Researcher: A phenylalanine on a strand of the target, the molybdopterin synthase sulfur carrier subunit from Scleractinia, stands out at this site. The binder is a nanobody.

Target: MEHVNNDSSEQVEVTVLFFAKSRELSEQRSAEIFIGKQLTGKDLISNIINNFPSLSGIQDSLVIAVNQNYIERDSLINFRGGEEVAVIPPISGG

Starting binder: QVQLQESGGGLVQAGGSLRLSCAASGNSYLYYNMGWYRQAPGKEREFVAAIIDDEYTIYADSVKGRFTISRDNAKNTVYLQMNSLKPEDTAVYYCASNFGDYWGQGTQVTVSS

Predicted structure:
Amino acid sequence: MEHVNNDSSEQVEVTVLFFAKSRELSEQRSAEIFIGKQLTGKDLISNIINNFPSLSGIQDSLVIAVNQNYIERDSLINFRGGEEVAVIPPISGG
Amino acid sequence: QVQLQESGGGLVQAGGSLRLSCAASGNSYLYYNMGWYRQAPGKEREFVAAIIDDEYTIYADSVKGRFTISRDNAKNTVYLQMNSLKPEDTAVYYCASNFGDYWGQGTQVTVSS
């Protein structure tokens, strides 16, 4: 029976869901990544780009949600592990 | 030529419910990302909810658990079911396509205490 480790330097695993152009650029619908337990929305985006560099060209347009909660870039997020992180670029018009 | 038409706003007592509708017509962008924003007097327009792609939903923290976004693809209509309404939810609610590329005219929701 074990136990939560409160060391703030540890990483946790989250699932990234890719939508629209981010799905095309990453060439997958989802992936698992490891991130720190406390990040701003801006830091979260940076972590995603570091793990999926093909997304770098759209990073300024991304909408991000964590467990279906819309995330502002300057809000602080506490991660427990197992969260879903949706990466949602707006779709360009024709 | 995207056209978005909101309906369902009105006056309601705190704790009550309303359902907003947004009928969409025009080109294919109406099917990808549809959502709701709101603007209270003296405040900037803020995100409320969106439905993405095949039914993935996202919400602002302030409404999650109380509001539900859904859609009827046969009618090209997006709904916002608003339950447990609070005076702080008073605002003009705008339907939006693609996170604000297109906007409806807005519908007033007023929640009295």
């Amino acid at each position: 029976m074990e136990h939560v480790n409160n060391d703030s330097s540890e990483q946790v695993e989250v699932t990234v869901l890719f939508f629209a152009k981010s799905r095309e650029l990453s060439e997958q619908r989802s992936a698992e990544i490891f991130i720190g337990k406390q990040l701003t929305g801006k830091d979260l985006i940076s972590n995603i780009i570091n793990n999926f560099p093909s997304l770098s060209g759209i990073q300024d347009s991304l909408v991000i949600a964590v467990n279906q909660n819309y995330i502002e870039r300057d809000s602080l997020i506490n991660f427990r592990g197992g969260e879903e992180v949706a990466v949602i670029p707006p779709i360009s018009g024709g | 030529q995207v056209q978005l038409q909101e309906s369902g706003g009105g006056l309601v007592q705190a704790g009550g419910s309303l359902r907003l509708s947004c009928a969409a017509s025009g080109n294919s962008y109406l099917y990808y990302n549809m959502g709701w924003y709101r603007q209270a007097p003296g405040k900037e327009r803020e995100f409320v909810a969106a439905i993405i792609d095949d039914e993935y939903t996202i919400y602002a923290d302030s409404v999650k658990g109380r509001f539900t976004i859904s859609r009827d693809n046969a009618k090209n209509t997006v709904y916002l079911q608003m339950n447990s309404l609070k005076p702080e939810d008073t605002a003009v609610y705008y339907c939006a396509s693609n996170f604000g590329d297109y906007w409806g005219q807005g519908t007033q929701v007023t929640v009295s205490s």

How do they meet?

Modeller: Structures and outcomes alike are computed predictions, with nothing measured in a lab. Numbering is sequential along each chain, not by an antibody scheme. The binder's CDR2 loop covers target F19 and I88 and pairs its backbone with target Q68 and Y70. CDR1 and CDR3 meet the target's tail around I91.

Researcher: Does Y29T+Y56M+F99I cost us any binding?

Modeller: Yes, a great deal of predicted binding is lost. Three binder rings go: Y29 from target I91 and G93, Y56 from the patch around target F19, and F99 from target V63, I88 and P90. No reliable pose emerges, and the blame cannot be divided.

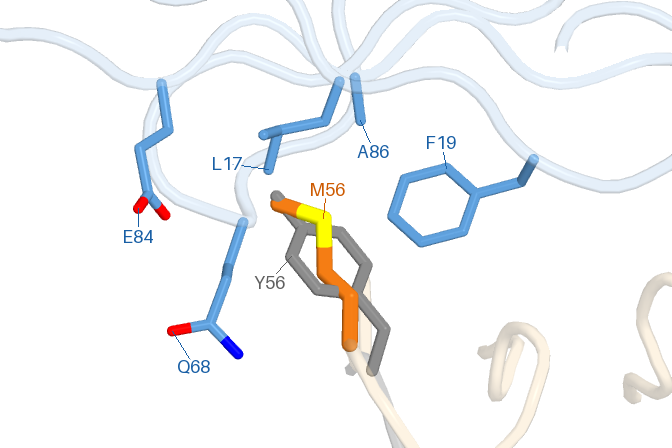
Y56M beside target L17, F19, Q68 and A86, with the old side chain gray, the new one orange and target residues blue. These views use one predicted model apiece and draw its polar contacts as dashes; only those that persist from model to model count as bonds in the text.

Researcher: Is Y56N alone an improvement over the running best?

Modeller: No, it's a large predicted step backward. In CDR2, the tyrosine lies against target L17, F19, Q68 and A86. Small, polar asparagine probably cannot cover this largely hydrophobic patch, though its placement is too uncertain to tell.

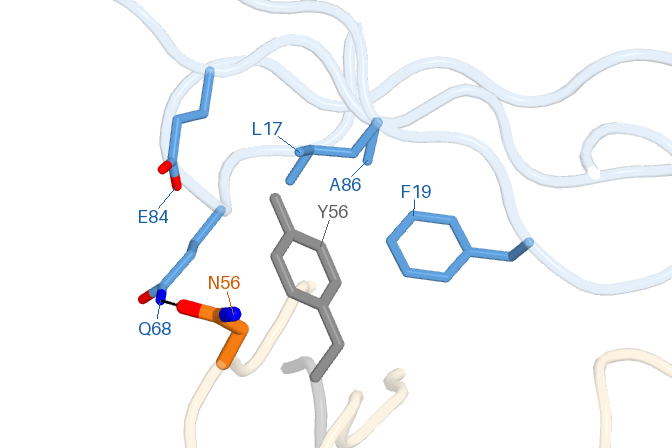
Y56N with target L17, F19, Q68, E84 and A86.

Researcher: What consequence does Y29R+D53L+F99L have?

Modeller: Predicted binding becomes much weaker. Binder R29 lets go of the target's tail, and L99 keeps target V63 but loses I88 and P90. New contacts, binder L53 on target F19 and binder L30 on target G93, apparently fail to compensate.

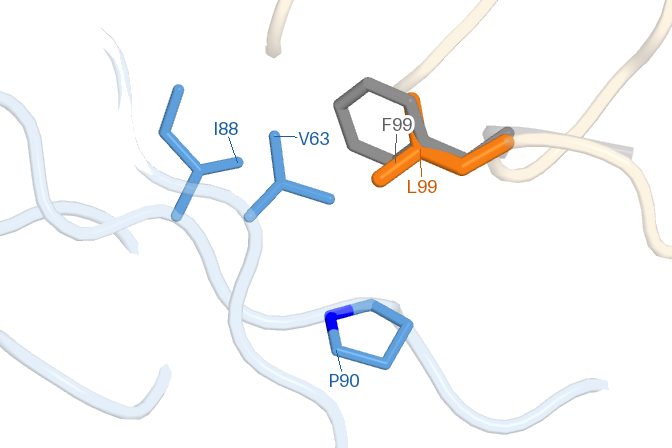
F99L with target V63, I88 and P90.

Researcher: Does Y29D+Y32W+F99V cost us anything?

Modeller: Yes, predicted binding drops. Binder position 32 trades target I91 for A20 and P89, binder D29 and V99 make no lasting contact, and binder N98 slips off target P90. A looser hold on the tail may be responsible.

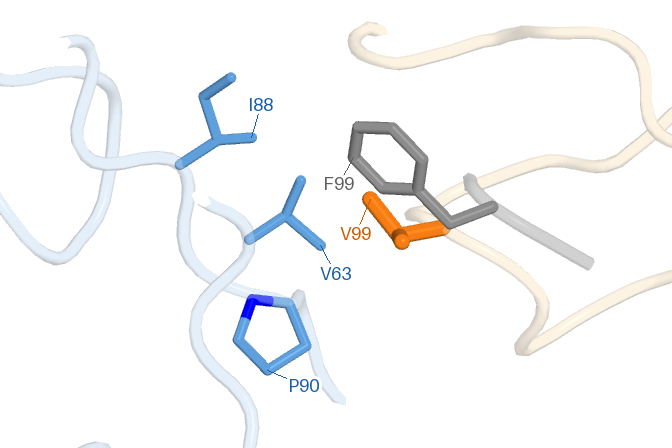
F99V beside target V63, I88 and P90.

Researcher: Is Y56K an improvement?

Modeller: No, it's predicted to be far worse, with no dependable pose. Lysine is long but flexible and charged, probably a poor substitute for a flat ring against target L17 and F19.

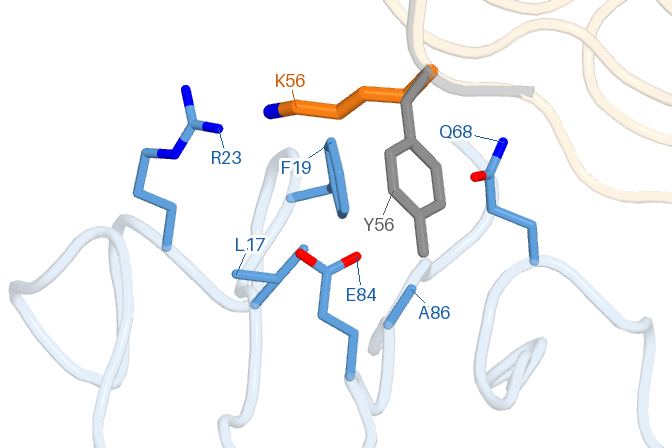
Y56K laid onto the earlier design's pose, with target L17, F19, R23, Q68, E84 and A86.

Researcher: What does D53E do to binding?

Modeller: Predicted binding becomes stronger. The CDR2 aspartate only grazes target R23. Glutamate forms a salt bridge with it, hydrogen-bonds to the backbone of target A20 and rests on target F19. The charge is the same, so the extra carbon's reach likely explains the gain. This becomes the running best.

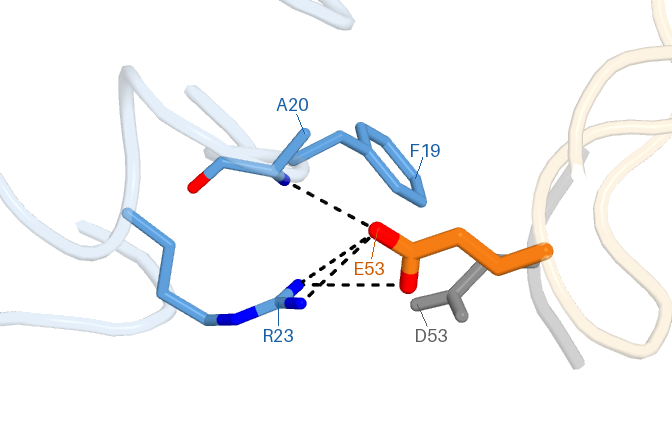
D53E with target F19, A20 and R23.

Researcher: Does adding Y32I cost us anything?

Modeller: No cost; predicted binding holds. The CDR1 tyrosine touches target I91 and isoleucine has no steady partner, so that contact looks dispensable. The mutation is not kept in this round.

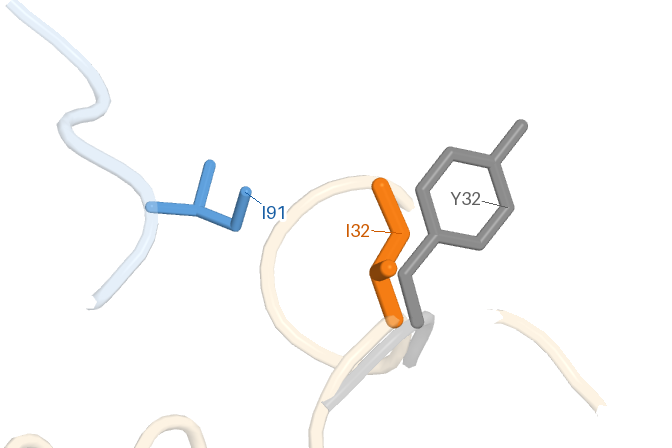
Y32I beside target I91.

Researcher: Is N98G an improvement over the running best?

Modeller: No, it's predicted to be on par, so binder N98 stays. This CDR3 asparagine sits against target P90 and I91 and hydrogen-bonds to the latter's backbone, while glycine merely brushes P90. The contacts don't explain why that loss is tolerated.

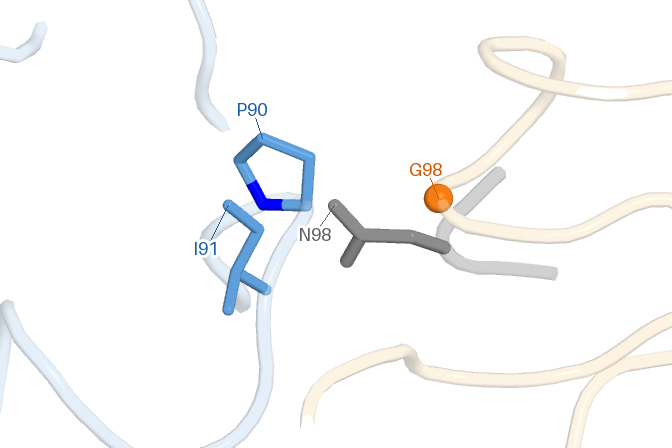
N98G with target P90 and I91.

Researcher: What consequence does Y56R have?

Modeller: Modelled binding becomes much weaker. In the running best, the tyrosine covers its patch and also hydrogen-bonds to target E84. Arginine could in principle pair with that acid, yet no trustworthy pose appears, suggesting charge cannot replace the ring's fit.

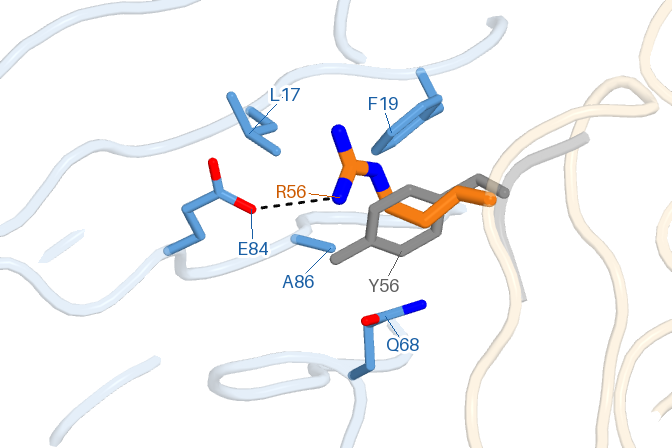
Y56R among target L17, F19, Q68, E84 and A86.

Researcher: Does Y29F+N33Y+E53L cost any binding?

Modeller: Yes, binding is predicted to fall. In CDR1, Y33 settles on target I88 and I91, where asparagine only skimmed the tail, but F29 loses target I91 and G93. Binder L53 gives up the salt bridge and hydrogen bond and hardly reaches target F19. The losses seem to outweigh the gain.

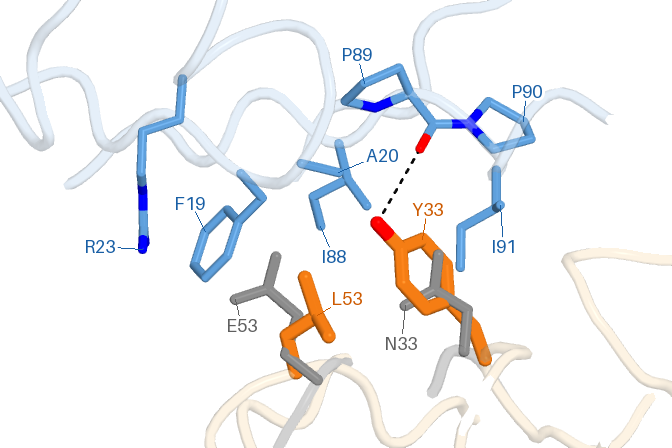
N33Y+E53L with target F19, A20, R23 and I88 through I91.

Researcher: Is N33Y+E53L+N98G an improvement?

Modeller: No, it's a large step backward in the predictions. Binder Y33 lies along target I88 through I91 and hydrogen-bonds to the P89 backbone. However, binder L53 keeps only target F19, G98 scarcely meets target I91, and binder F99 loses target P90. A mutation tolerated alone, like N98G, may not be harmless in company, though this round cannot separate the three.

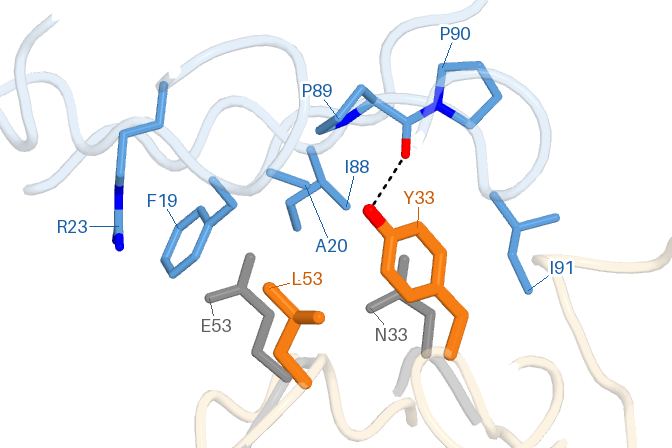
N33Y+E53L beside target F19, A20, R23, I88, P89, P90 and I91.

Researcher: What effect does Y56F have?

Modeller: Essentially none; predicted binding is unchanged. Phenylalanine loses the hydrogen bond to target E84 but still covers target L17, F19, Q68 and A86. The ring therefore seems to matter more than the hydroxyl. The running best keeps tyrosine.

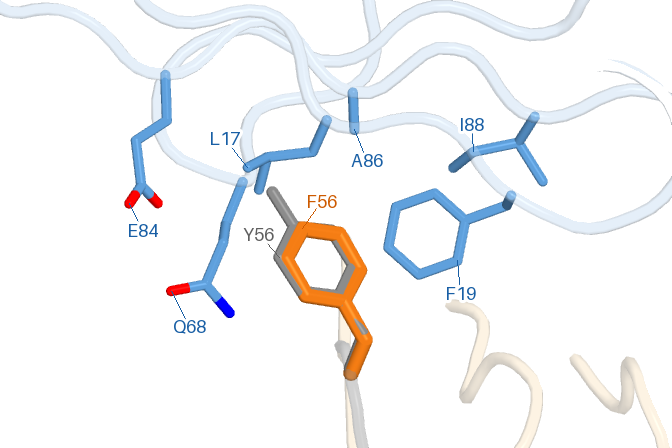
Y56F with target L17, F19, Q68, E84, A86 and I88.

Researcher: Does Y32I+I52V+D54G cost us anything?

Modeller: No, it gains predicted binding. Binder I32 drops target I91, V52 keeps the isoleucine's contacts with target F19 and I88, and binder position 54 has no steady contact before or after. These contacts don't explain the gain. Y32I was neutral alone, so perhaps the smaller valine or flexible glycine helps CDR2 settle, but neither is isolated. All three join D53E in the running best.

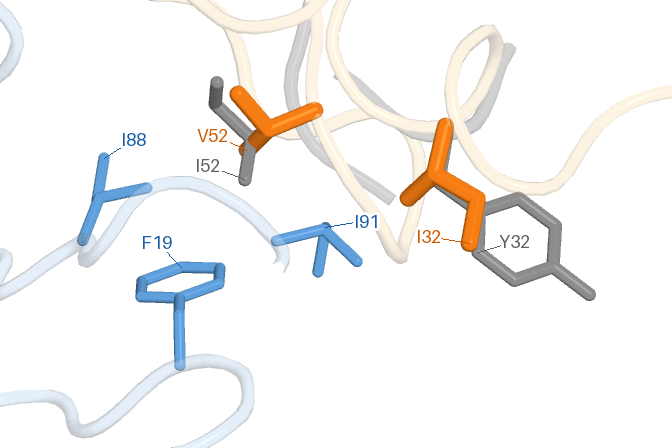
I52V+Y32I with target F19, I88 and I91.

Researcher: Is N33V an improvement on that?

Modeller: No, it's predicted to be far worse. Both side chains touch the target only lightly, but other contacts vanish: binder Y29 loses target I91, I58 loses target I88, and F99 loses target P90. Branched valine may disturb how the binder's loops sit.

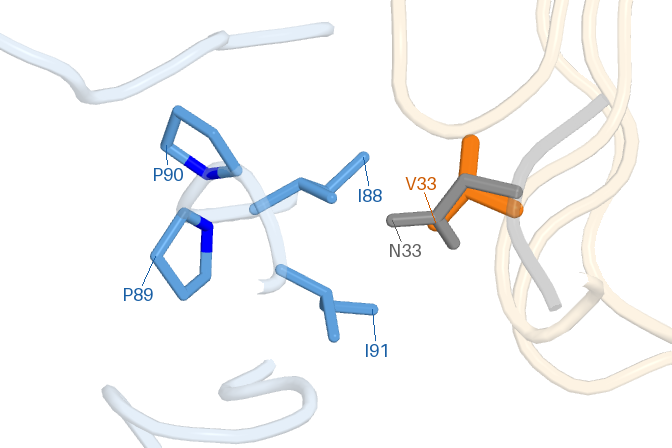
N33V beside target I88, P89, P90 and I91.

Researcher: What consequence does Y56W+T57Q+Y59L have?

Modeller: Computed binding becomes much weaker. CDR2's backbone bonds to target Q68 and Y70 survive, but binder W56 loses target E84 and A86, Q57 lacks threonine's additional hydrogen bond to target Q68, and binder F99 leaves target P90. Tryptophan may be too bulky, although any of the three could contribute.

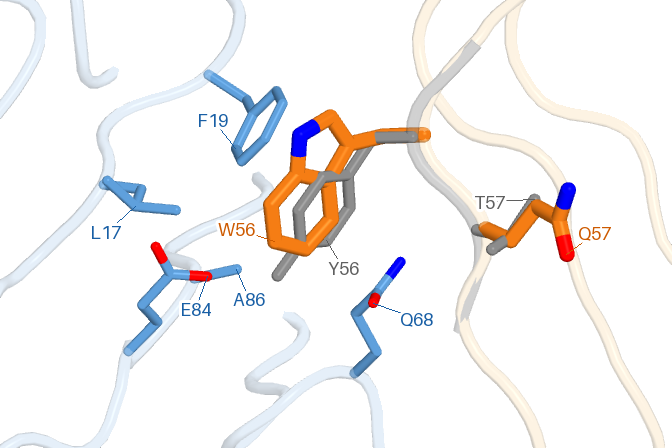
Y56W+T57Q with target L17, F19, Q68, E84 and A86.

Researcher: Does T57N+I58L+Y59I cost us binding?

Modeller: Yes, the predicted loss is large. Binder L58 still meets target A65, Q68 and I88, and the backbone pairing persists. Binder position 57 again loses its additional bond to target Q68, and framework K64 loses its bond to the backbone of target N67. Backbone pairing alone appears insufficient.

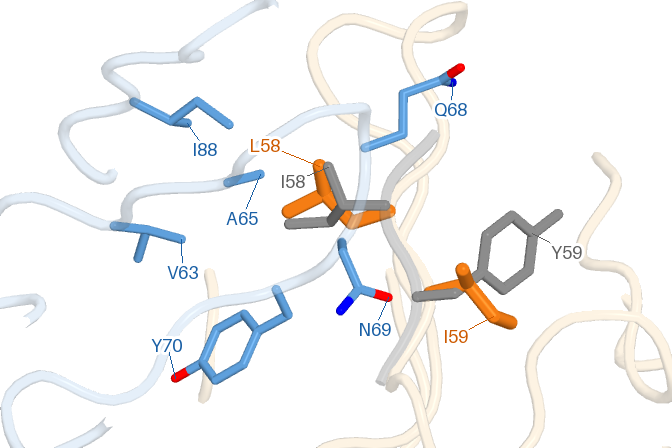
I58L+Y59I with target V63, A65, Q68, N69, Y70 and I88.

Researcher: Is Y29T an improvement over the running best?

Modeller: No, predicted binding is on par, and tyrosine stays. It lies against target I91, S92 and G93, whereas threonine makes no stable contact. That hints that the first round's loss came from its other mutations, though the background differs.

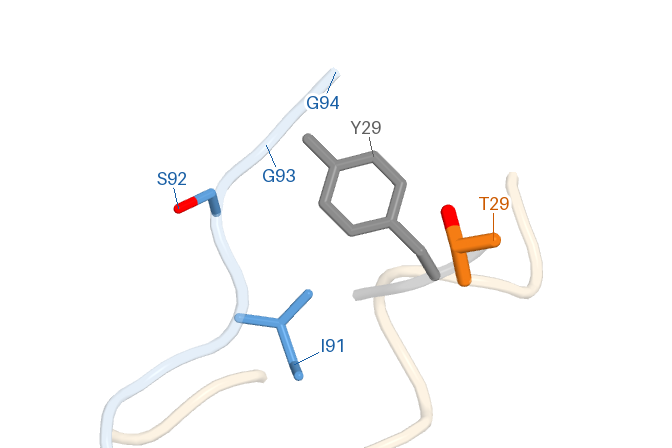
Y29T beside target I91, S92, G93 and G94.

Researcher: Which design is best overall?

Modeller: The one carrying Y32I+I52V+D53E+D54G. It is predicted to bind far better than the start, with a confidently modelled interface.

Final binder: QVQLQESGGGLVQAGGSLRLSCAASGNSYLYINMGWYRQAPGKEREFVAAIVEGEYTIYADSVKGRFTISRDNAKNTVYLQMNSLKPEDTAVYYCASNFGDYWGQGTQVTVSS

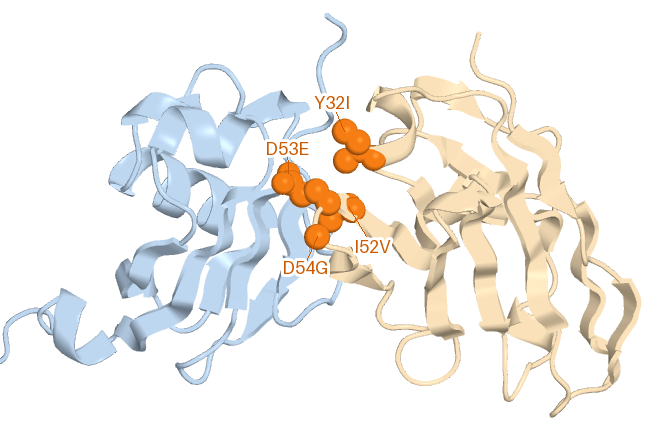
The whole final complex, with the target pale blue, the binder pale orange and side chains that differ from the start as orange spheres.

Researcher: What does this target want from a binder?

Modeller: The predictions favor an interface built around CDR2. Binder position 56 needs tyrosine or phenylalanine over target L17, F19 and A86; asparagine, lysine and arginine each sharply weaken predicted binding. Position 53 does best with glutamate, long enough to reach target R23. Valine at 52 and glycine at 54 are supported only as a set with I32.

They also favor keeping binder T57, I58 and Y59 along target Q68 and Y70, and F99 on target V63, I88 and P90, although these change only in combinations. Framework F47 and K64 flank that pairing but are untested. Binder Y29, Y32 and N98 each tolerate a smaller replacement despite touching the tail, while lightly touching N33 is best left alone. Avoid trading the ring at 56 or the salt bridge at 53 for extra contact elsewhere.